A binder for this site has to solve two chemical problems at once. The target, an (S)-ureidoglycine aminohydrolase cupin domain-containing protein, presents strands whose aromatic side chains invite nonpolar cover, while their exposed backbone needs hydrogen-bond partners. Everything that follows, structures and outcomes alike, is computed rather than measured.

Target sequence: MATEKLGIRVERNPPESRLSELGVRQWPKWGCEKSKFPWTYSAKETCYLLQGKVKVYPDGAGGGEEDFVEIAAGDLVVFPKGMSCTWDVAEVVDKHYKFE

Starting binder, a 94-residue minibinder: GKEELLEAAESLARNMAAAIKAGKQRFGDVVLDRERFVELMERPEDVEEFFEDFPFLADLVKQLQEAFGDELTEEEIAEEMRRVFREEREEYVQ

Predicted structure:
């Protein structure tokens, strides 16, 4: 169920036992409305989306249709340290996150 | 190390400022948009008042220390983030 594209790892709809092992629901929360903004990951970040739909465009990936990763509610996502990208938020985001 | 932690704090502050400029953000229980961010940055404040205005920073600062080491205090990290927020505020009023 886990895939990796453009350096971003996505595990769709992990079971609750997996979330509990990681402690996901104890991590701090962040959310945002529909918007588009740049983001740079100075640390590796793992997050779990409770709500949302986002296209993440890593810088330098060419900008084509295959040059983004789509993440959505139920996804456990790992962003690599050092990646700069653009978040294109299509649906309101609510997520837990942790730096590593 | 210390230099990497400062760079991370600056980068995180710039990320947050850009996101708030683009749309409403929720950091824990705190909602920030462009108008609220400008309003908070116009206030005279020391570091203690900064944490009162941005209570979610305590979690972020701790996570930065866990990721990069704790060679800077929470106050030193927050001061770097505050410096960046004040720099970014000028773009909000255009």

The binder's first helix lies along target residues Phe37 to Ser42. Its residues 24 to 28, a short strand and flanking loops, pair with target Lys29 to Glu33, and its fourth helix covers target Phe99.

The first variant changes serine 11 to glutamine, alanine 18 to lysine and alanine 67 to valine, and the prediction is a gain in affinity. In the first helix, Gln11 trades a hydrogen bond with target Ser42 for packing on Thr40, while Lys18 keeps the contact with target Pro38. In the fourth, Val67 rests on target Phe99 and Glu100, which alanine only grazed. Better filling may explain the gain. All three substitutions enter the running best.

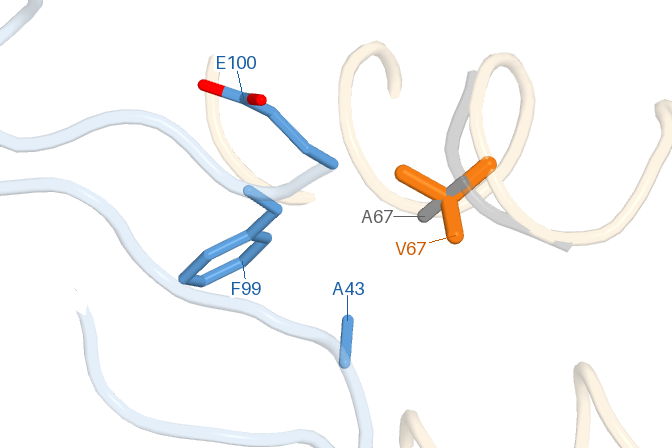
Alanine 67 to valine beside target Ala43, Phe99 and Glu100, with the old side chain gray, the new one orange and target residues blue. In every panel, a dashed line is a polar contact in that particular model; some don't hold up in repeat predictions, and the text doesn't count them.

With asparagine 15 to methionine, alanine 19 to methionine and glutamine 63 to phenylalanine, predicted affinity falls steeply. Met15 still covers target Trp39 but cannot make asparagine's hydrogen bond to the Thr40 backbone, and Phe63 likewise forfeits one to the target's Phe99 backbone. Met19 reaches more aromatic surface, apparently without compensating.

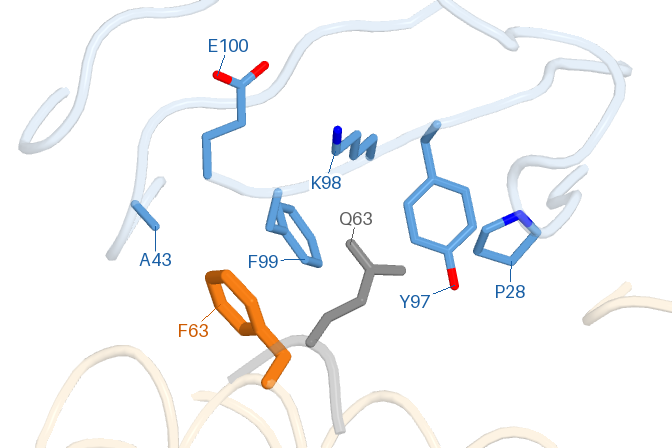
Glutamine 63 to phenylalanine near target Ala43 and Phe99.

Changing asparagine 15 to aspartate, lysine 24 to tyrosine and phenylalanine 68 to leucine makes modelled binding much weaker. The binder adopts a different pose. Asp15 bonds to target Ser42 instead of Thr40, Tyr24 shifts its backbone pairing from target Glu33 to Gly31, and Leu68 loses phenylalanine's hold on target Ser42 and Ala43.

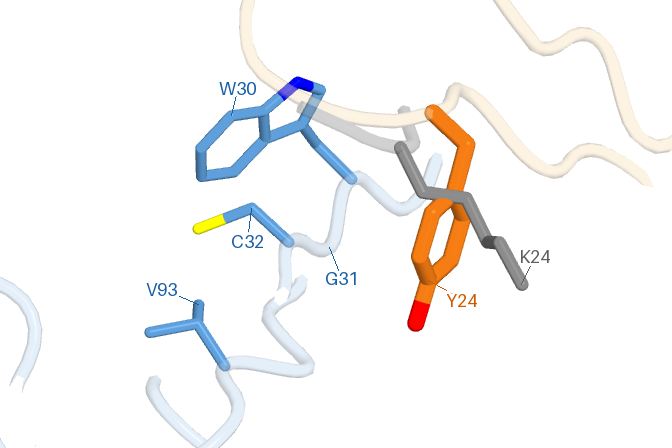
Lysine 24 to tyrosine near target Gly31 and Cys32, with the old binder laid onto the new pose.

If methionine 16 to lysine, lysine 24 to glutamate and arginine 26 to lysine were made, binding would be expected to suffer badly. Lys16 gains packing on target Trp39, but Glu24 puts a negative charge beside target Glu33, and Lys26 lacks arginine's salt bridge to target Asp94. Both strand-region substitutions keep their backbone bonds, so charge is a plausible cause.

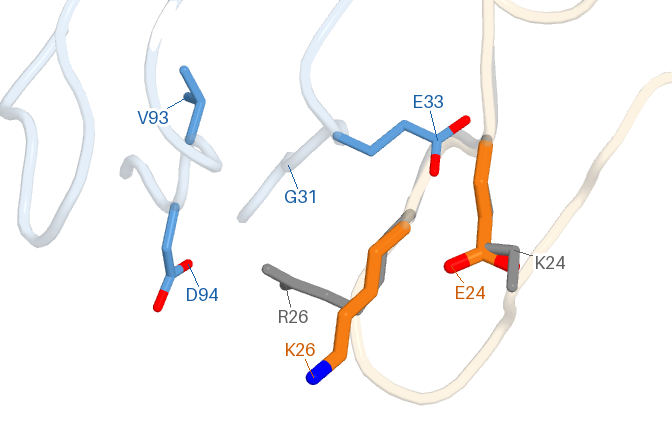
Arginine 26 to lysine and lysine 24 to glutamate near target Gly31, Glu33 and Asp94.

The combination of alanine 8 to isoleucine, lysine 24 to glutamine and valine 67 to glutamine seems to hurt predicted binding. Ile8 adds contact with target Ser42 and Ala43. However, Gln24 keeps only part of the hydrogen bonding to target Glu33, and both Gln67 and the binder's Leu64 ease off target Phe99.

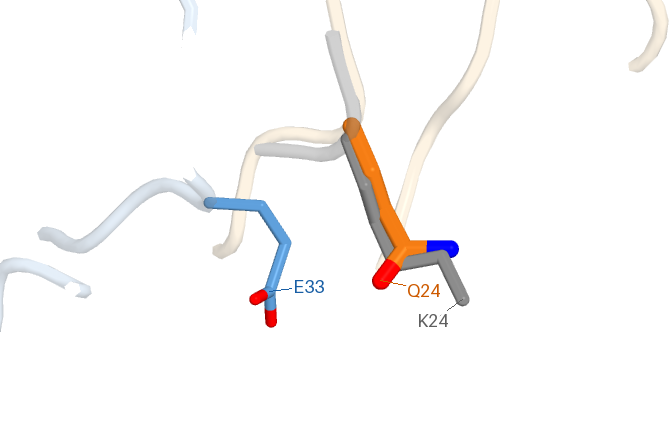
Lysine 24 to glutamine beside target Glu33.

The variant with asparagine 15 to isoleucine, leucine 64 to methionine and phenylalanine 68 to tryptophan shows a large computed loss in affinity. Trp68 preserves the old contacts, but Ile15 offers the target's Thr40 backbone no polar partner, and Met64 only skims target Phe99. The salt bridge from binder Glu4 to target Lys81 also disappears.

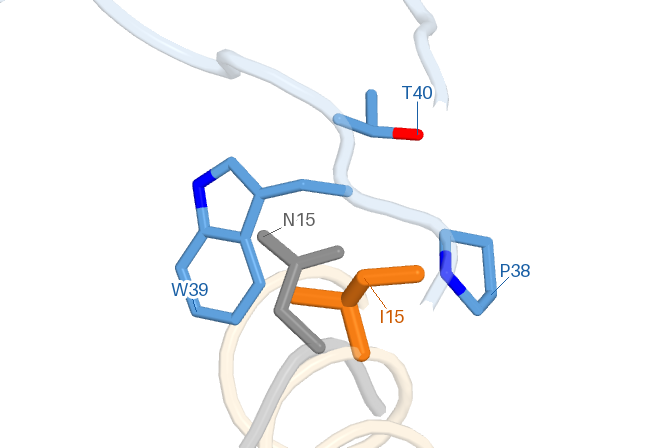
Asparagine 15 to isoleucine near target Pro38, Trp39 and Thr40.

With arginine 43 to lysine, leucine 57 to isoleucine and arginine 82 to leucine, predicted affinity increases. These binder positions, in a loop and the fourth and fifth helices, make no lasting contact with the target before or after. Binder Gln63 even loses its hydrogen bond to target Phe99, so the contacts do not explain the gain. This variant becomes the running best.

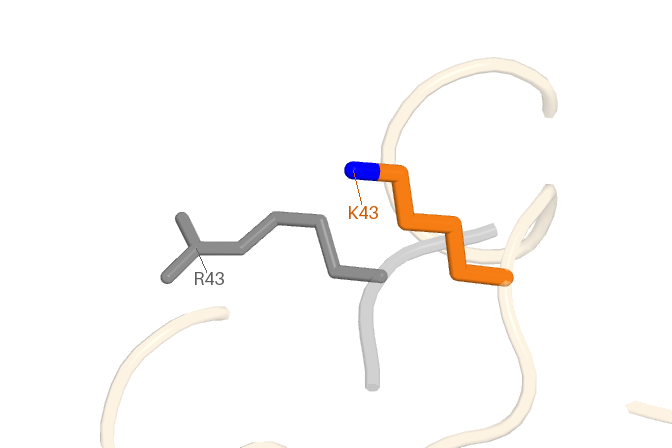
Arginine 43 to lysine, with no target residue close enough to draw.

Changing methionine 16 to isoleucine, aspartate 29 to glycine and glutamate 91 to arginine leaves modelled binding about the same. Binder residue 16 merely brushes target Trp39 in either form, and the other two stay clear of the interface. The running best is unchanged.

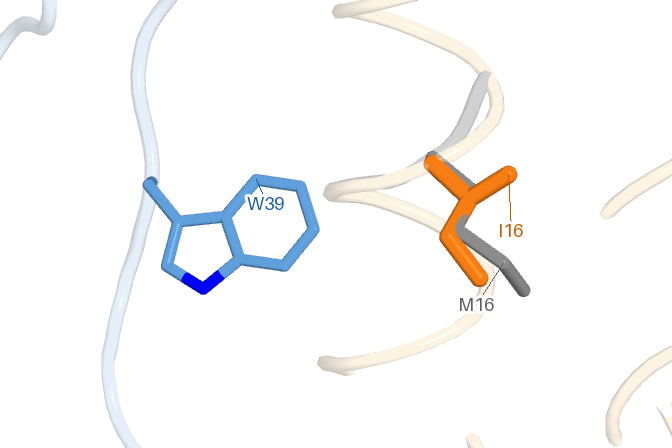
Methionine 16 to isoleucine beside target Trp39.

If leucine 12 to valine, alanine 19 to leucine and alanine 22 to tyrosine were made, predicted binding would be severely compromised. The shorter Val12 no longer reaches target Trp39 and Phe99. Leu19 and Tyr22 touch more surface around target Phe37, yet binder Glu4, Lys18 and Phe68 lose contacts, suggesting that the bulk unseats the helix.

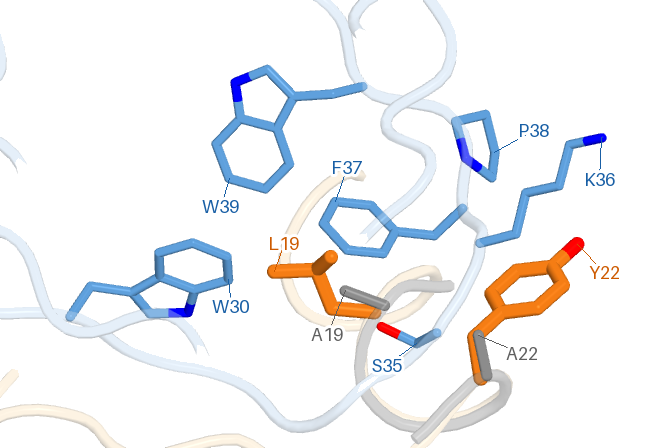
Alanine 22 to tyrosine and alanine 19 to leucine near target Trp30, Phe37, Pro38 and Trp39.

Together, glutamine 11 to serine, asparagine 15 to glutamine and leucine 60 to methionine appear to hurt greatly in the model. Ser11 regains its bond to target Ser42, while Met60 loosens on target Phe99. Gln15 retains the bond to the target's Thr40 backbone, so that bond alone is not enough. Side-chain length may matter too.

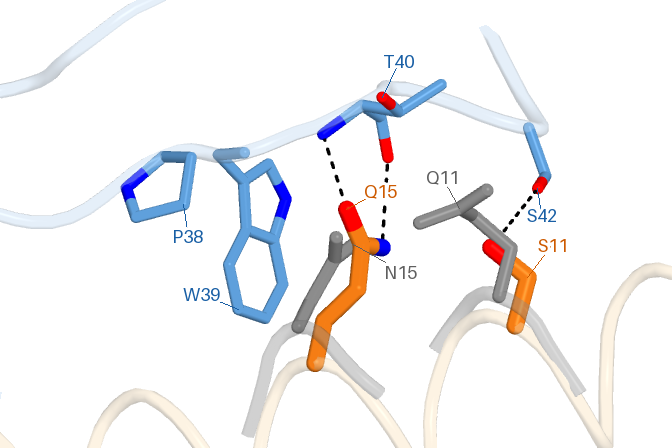
Asparagine 15 to glutamine and glutamine 11 to serine near target Trp39, Thr40 and Ser42.

For alanine 8 to methionine, lysine 18 to isoleucine and valine 67 to lysine, the prediction is a loss in affinity. Met8 reaches target Ser42 and Ala43, and Ile18 still meets target Pro38. Lys67, however, gives up target Glu100 and brings its positive charge near target Lys98, a likely penalty.

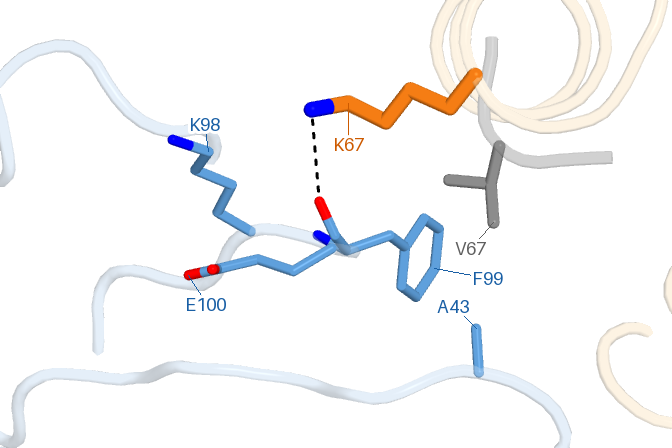
Valine 67 to lysine near target Lys98, Phe99 and Glu100.

With glutamine 11 to proline, alanine 22 to glycine and valine 67 to isoleucine, affinity is expected to decrease. Ile67 keeps valine's contacts and Pro11 still meets target Thr40, but Gly22 has no methyl group to lay on target Phe37. Proline and glycine also tend to destabilize helices, which may contribute.

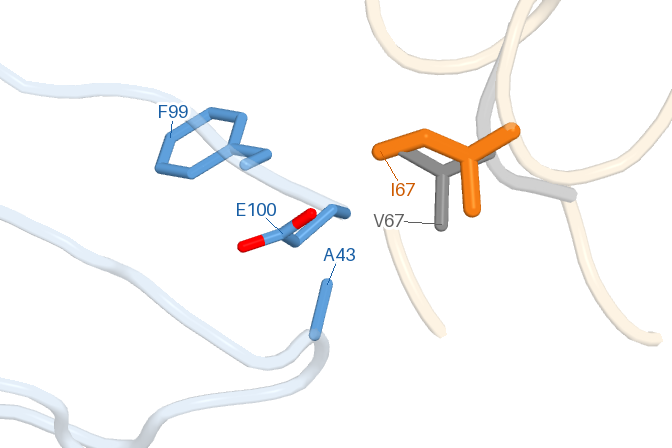
Valine 67 to isoleucine near target Phe99 and Glu100.

Changing asparagine 15 to valine, glutamine 25 to histidine and valine 67 to histidine makes predicted binding far weaker. His25 keeps the hydrogen bond to target Trp30 and adds packing. His67 bonds to the target's Glu100 backbone but leaves Phe99, and Val15 cannot bond to target Thr40. The additions apparently fail to repay these losses.

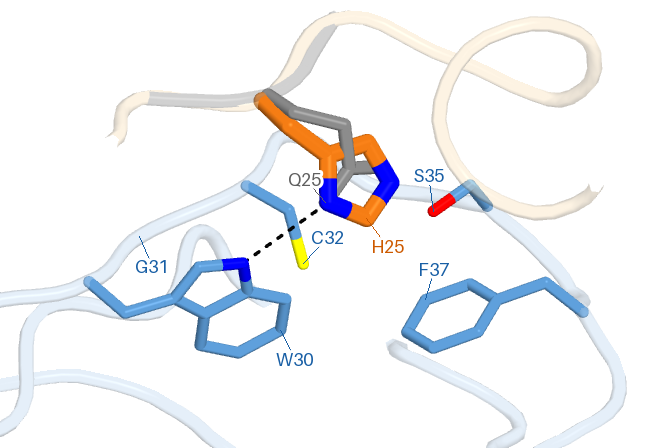
Glutamine 25 to histidine near target Trp30, Cys32 and Phe37.

If leucine 12 to glutamate, glutamine 25 to glutamate and phenylalanine 68 to methionine were made, modelled binding would be compromised. Glu25 still bonds to target Trp30. Glu12 bonds to target Ser42 but abandons Trp39 and sets a charge against Phe99, probably at a desolvation cost. Met68 hardly reaches target Ser42 and Ala43.

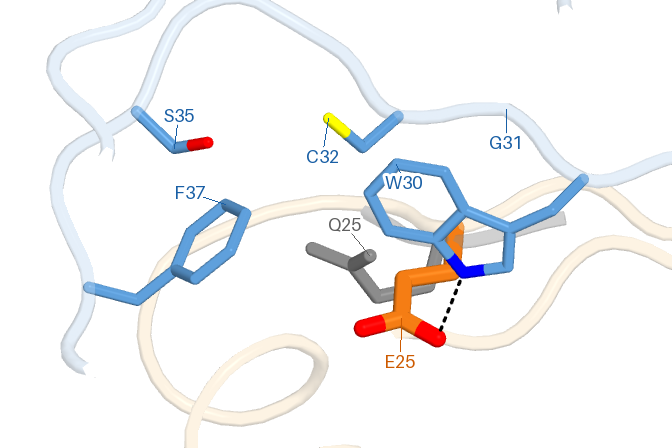
Glutamine 25 to glutamate beside target Trp30.

The set of lysine 24 to serine, arginine 26 to isoleucine and leucine 64 to valine seems to hurt computed binding. Val64 still meets target Phe99, and backbone pairing with target Gly31 and Glu33 survives. Ser24 loses a further hydrogen bond to Glu33, and removing positive charge near this acidic residue may also count.

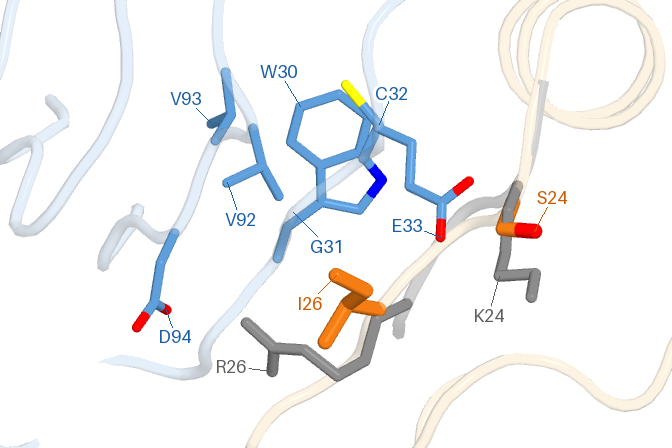
Arginine 26 to isoleucine and lysine 24 to serine near target Gly31, Glu33 and Asp94.

For glutamine 11 to glutamate, asparagine 15 to arginine and valine 67 to glutamine, the prediction is a large loss in affinity. Glu11 and Arg15 both hydrogen-bond to target Thr40, but asparagine's bond to its backbone is gone, and binder Lys18 leaves target Pro38. Gln67 stays on target Phe99 and Glu100, so the trouble may lie around position 15.

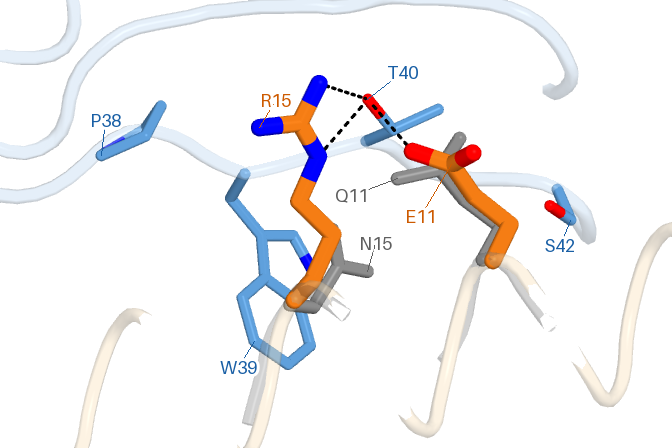
Asparagine 15 to arginine and glutamine 11 to glutamate near target Pro38, Trp39 and Thr40.

The best design overall, predicted to bind better than the start and with a confidently modelled interface, carries Gln11, Lys18, Lys43, Ile57, Val67 and Leu82.

Final sequence: GKEELLEAAEQLARNMAKAIKAGKQRFGDVVLDRERFVELMEKPEDVEEFFEDFPFIADLVKQLQEVFGDELTEEEIAEEMLRVFREEREEYVQ

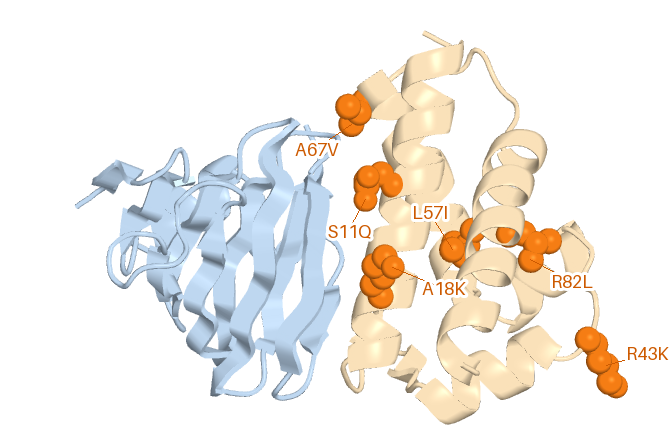
The final complex, with the target pale blue, the binder pale orange and side chains that differ from the start as orange spheres.

Since substitutions always come in groups, preferences at single positions remain inferences. The predictions most consistently favor asparagine at binder position 15, compact and neutral, covering target Trp39 while bonding to the Thr40 backbone. Every variant replacing it fares far worse. They favor Leu12 between target Trp39 and Phe99, and small alanines at 19 and 22 against target Phe37.

Along the binder's strand, they favor intact backbone pairing, positive side chains at 24 and 26, and a hydrogen-bonding residue at 25 for target Trp30. On the fourth helix, they favor Leu60, Leu64 and Val67 around target Phe99, with Phe68 over target Ser42 and Ala43. They disfavor like charges beside target Glu33 or Lys98, glycine or proline in the first helix, and extra bulk that comes at the expense of existing contacts.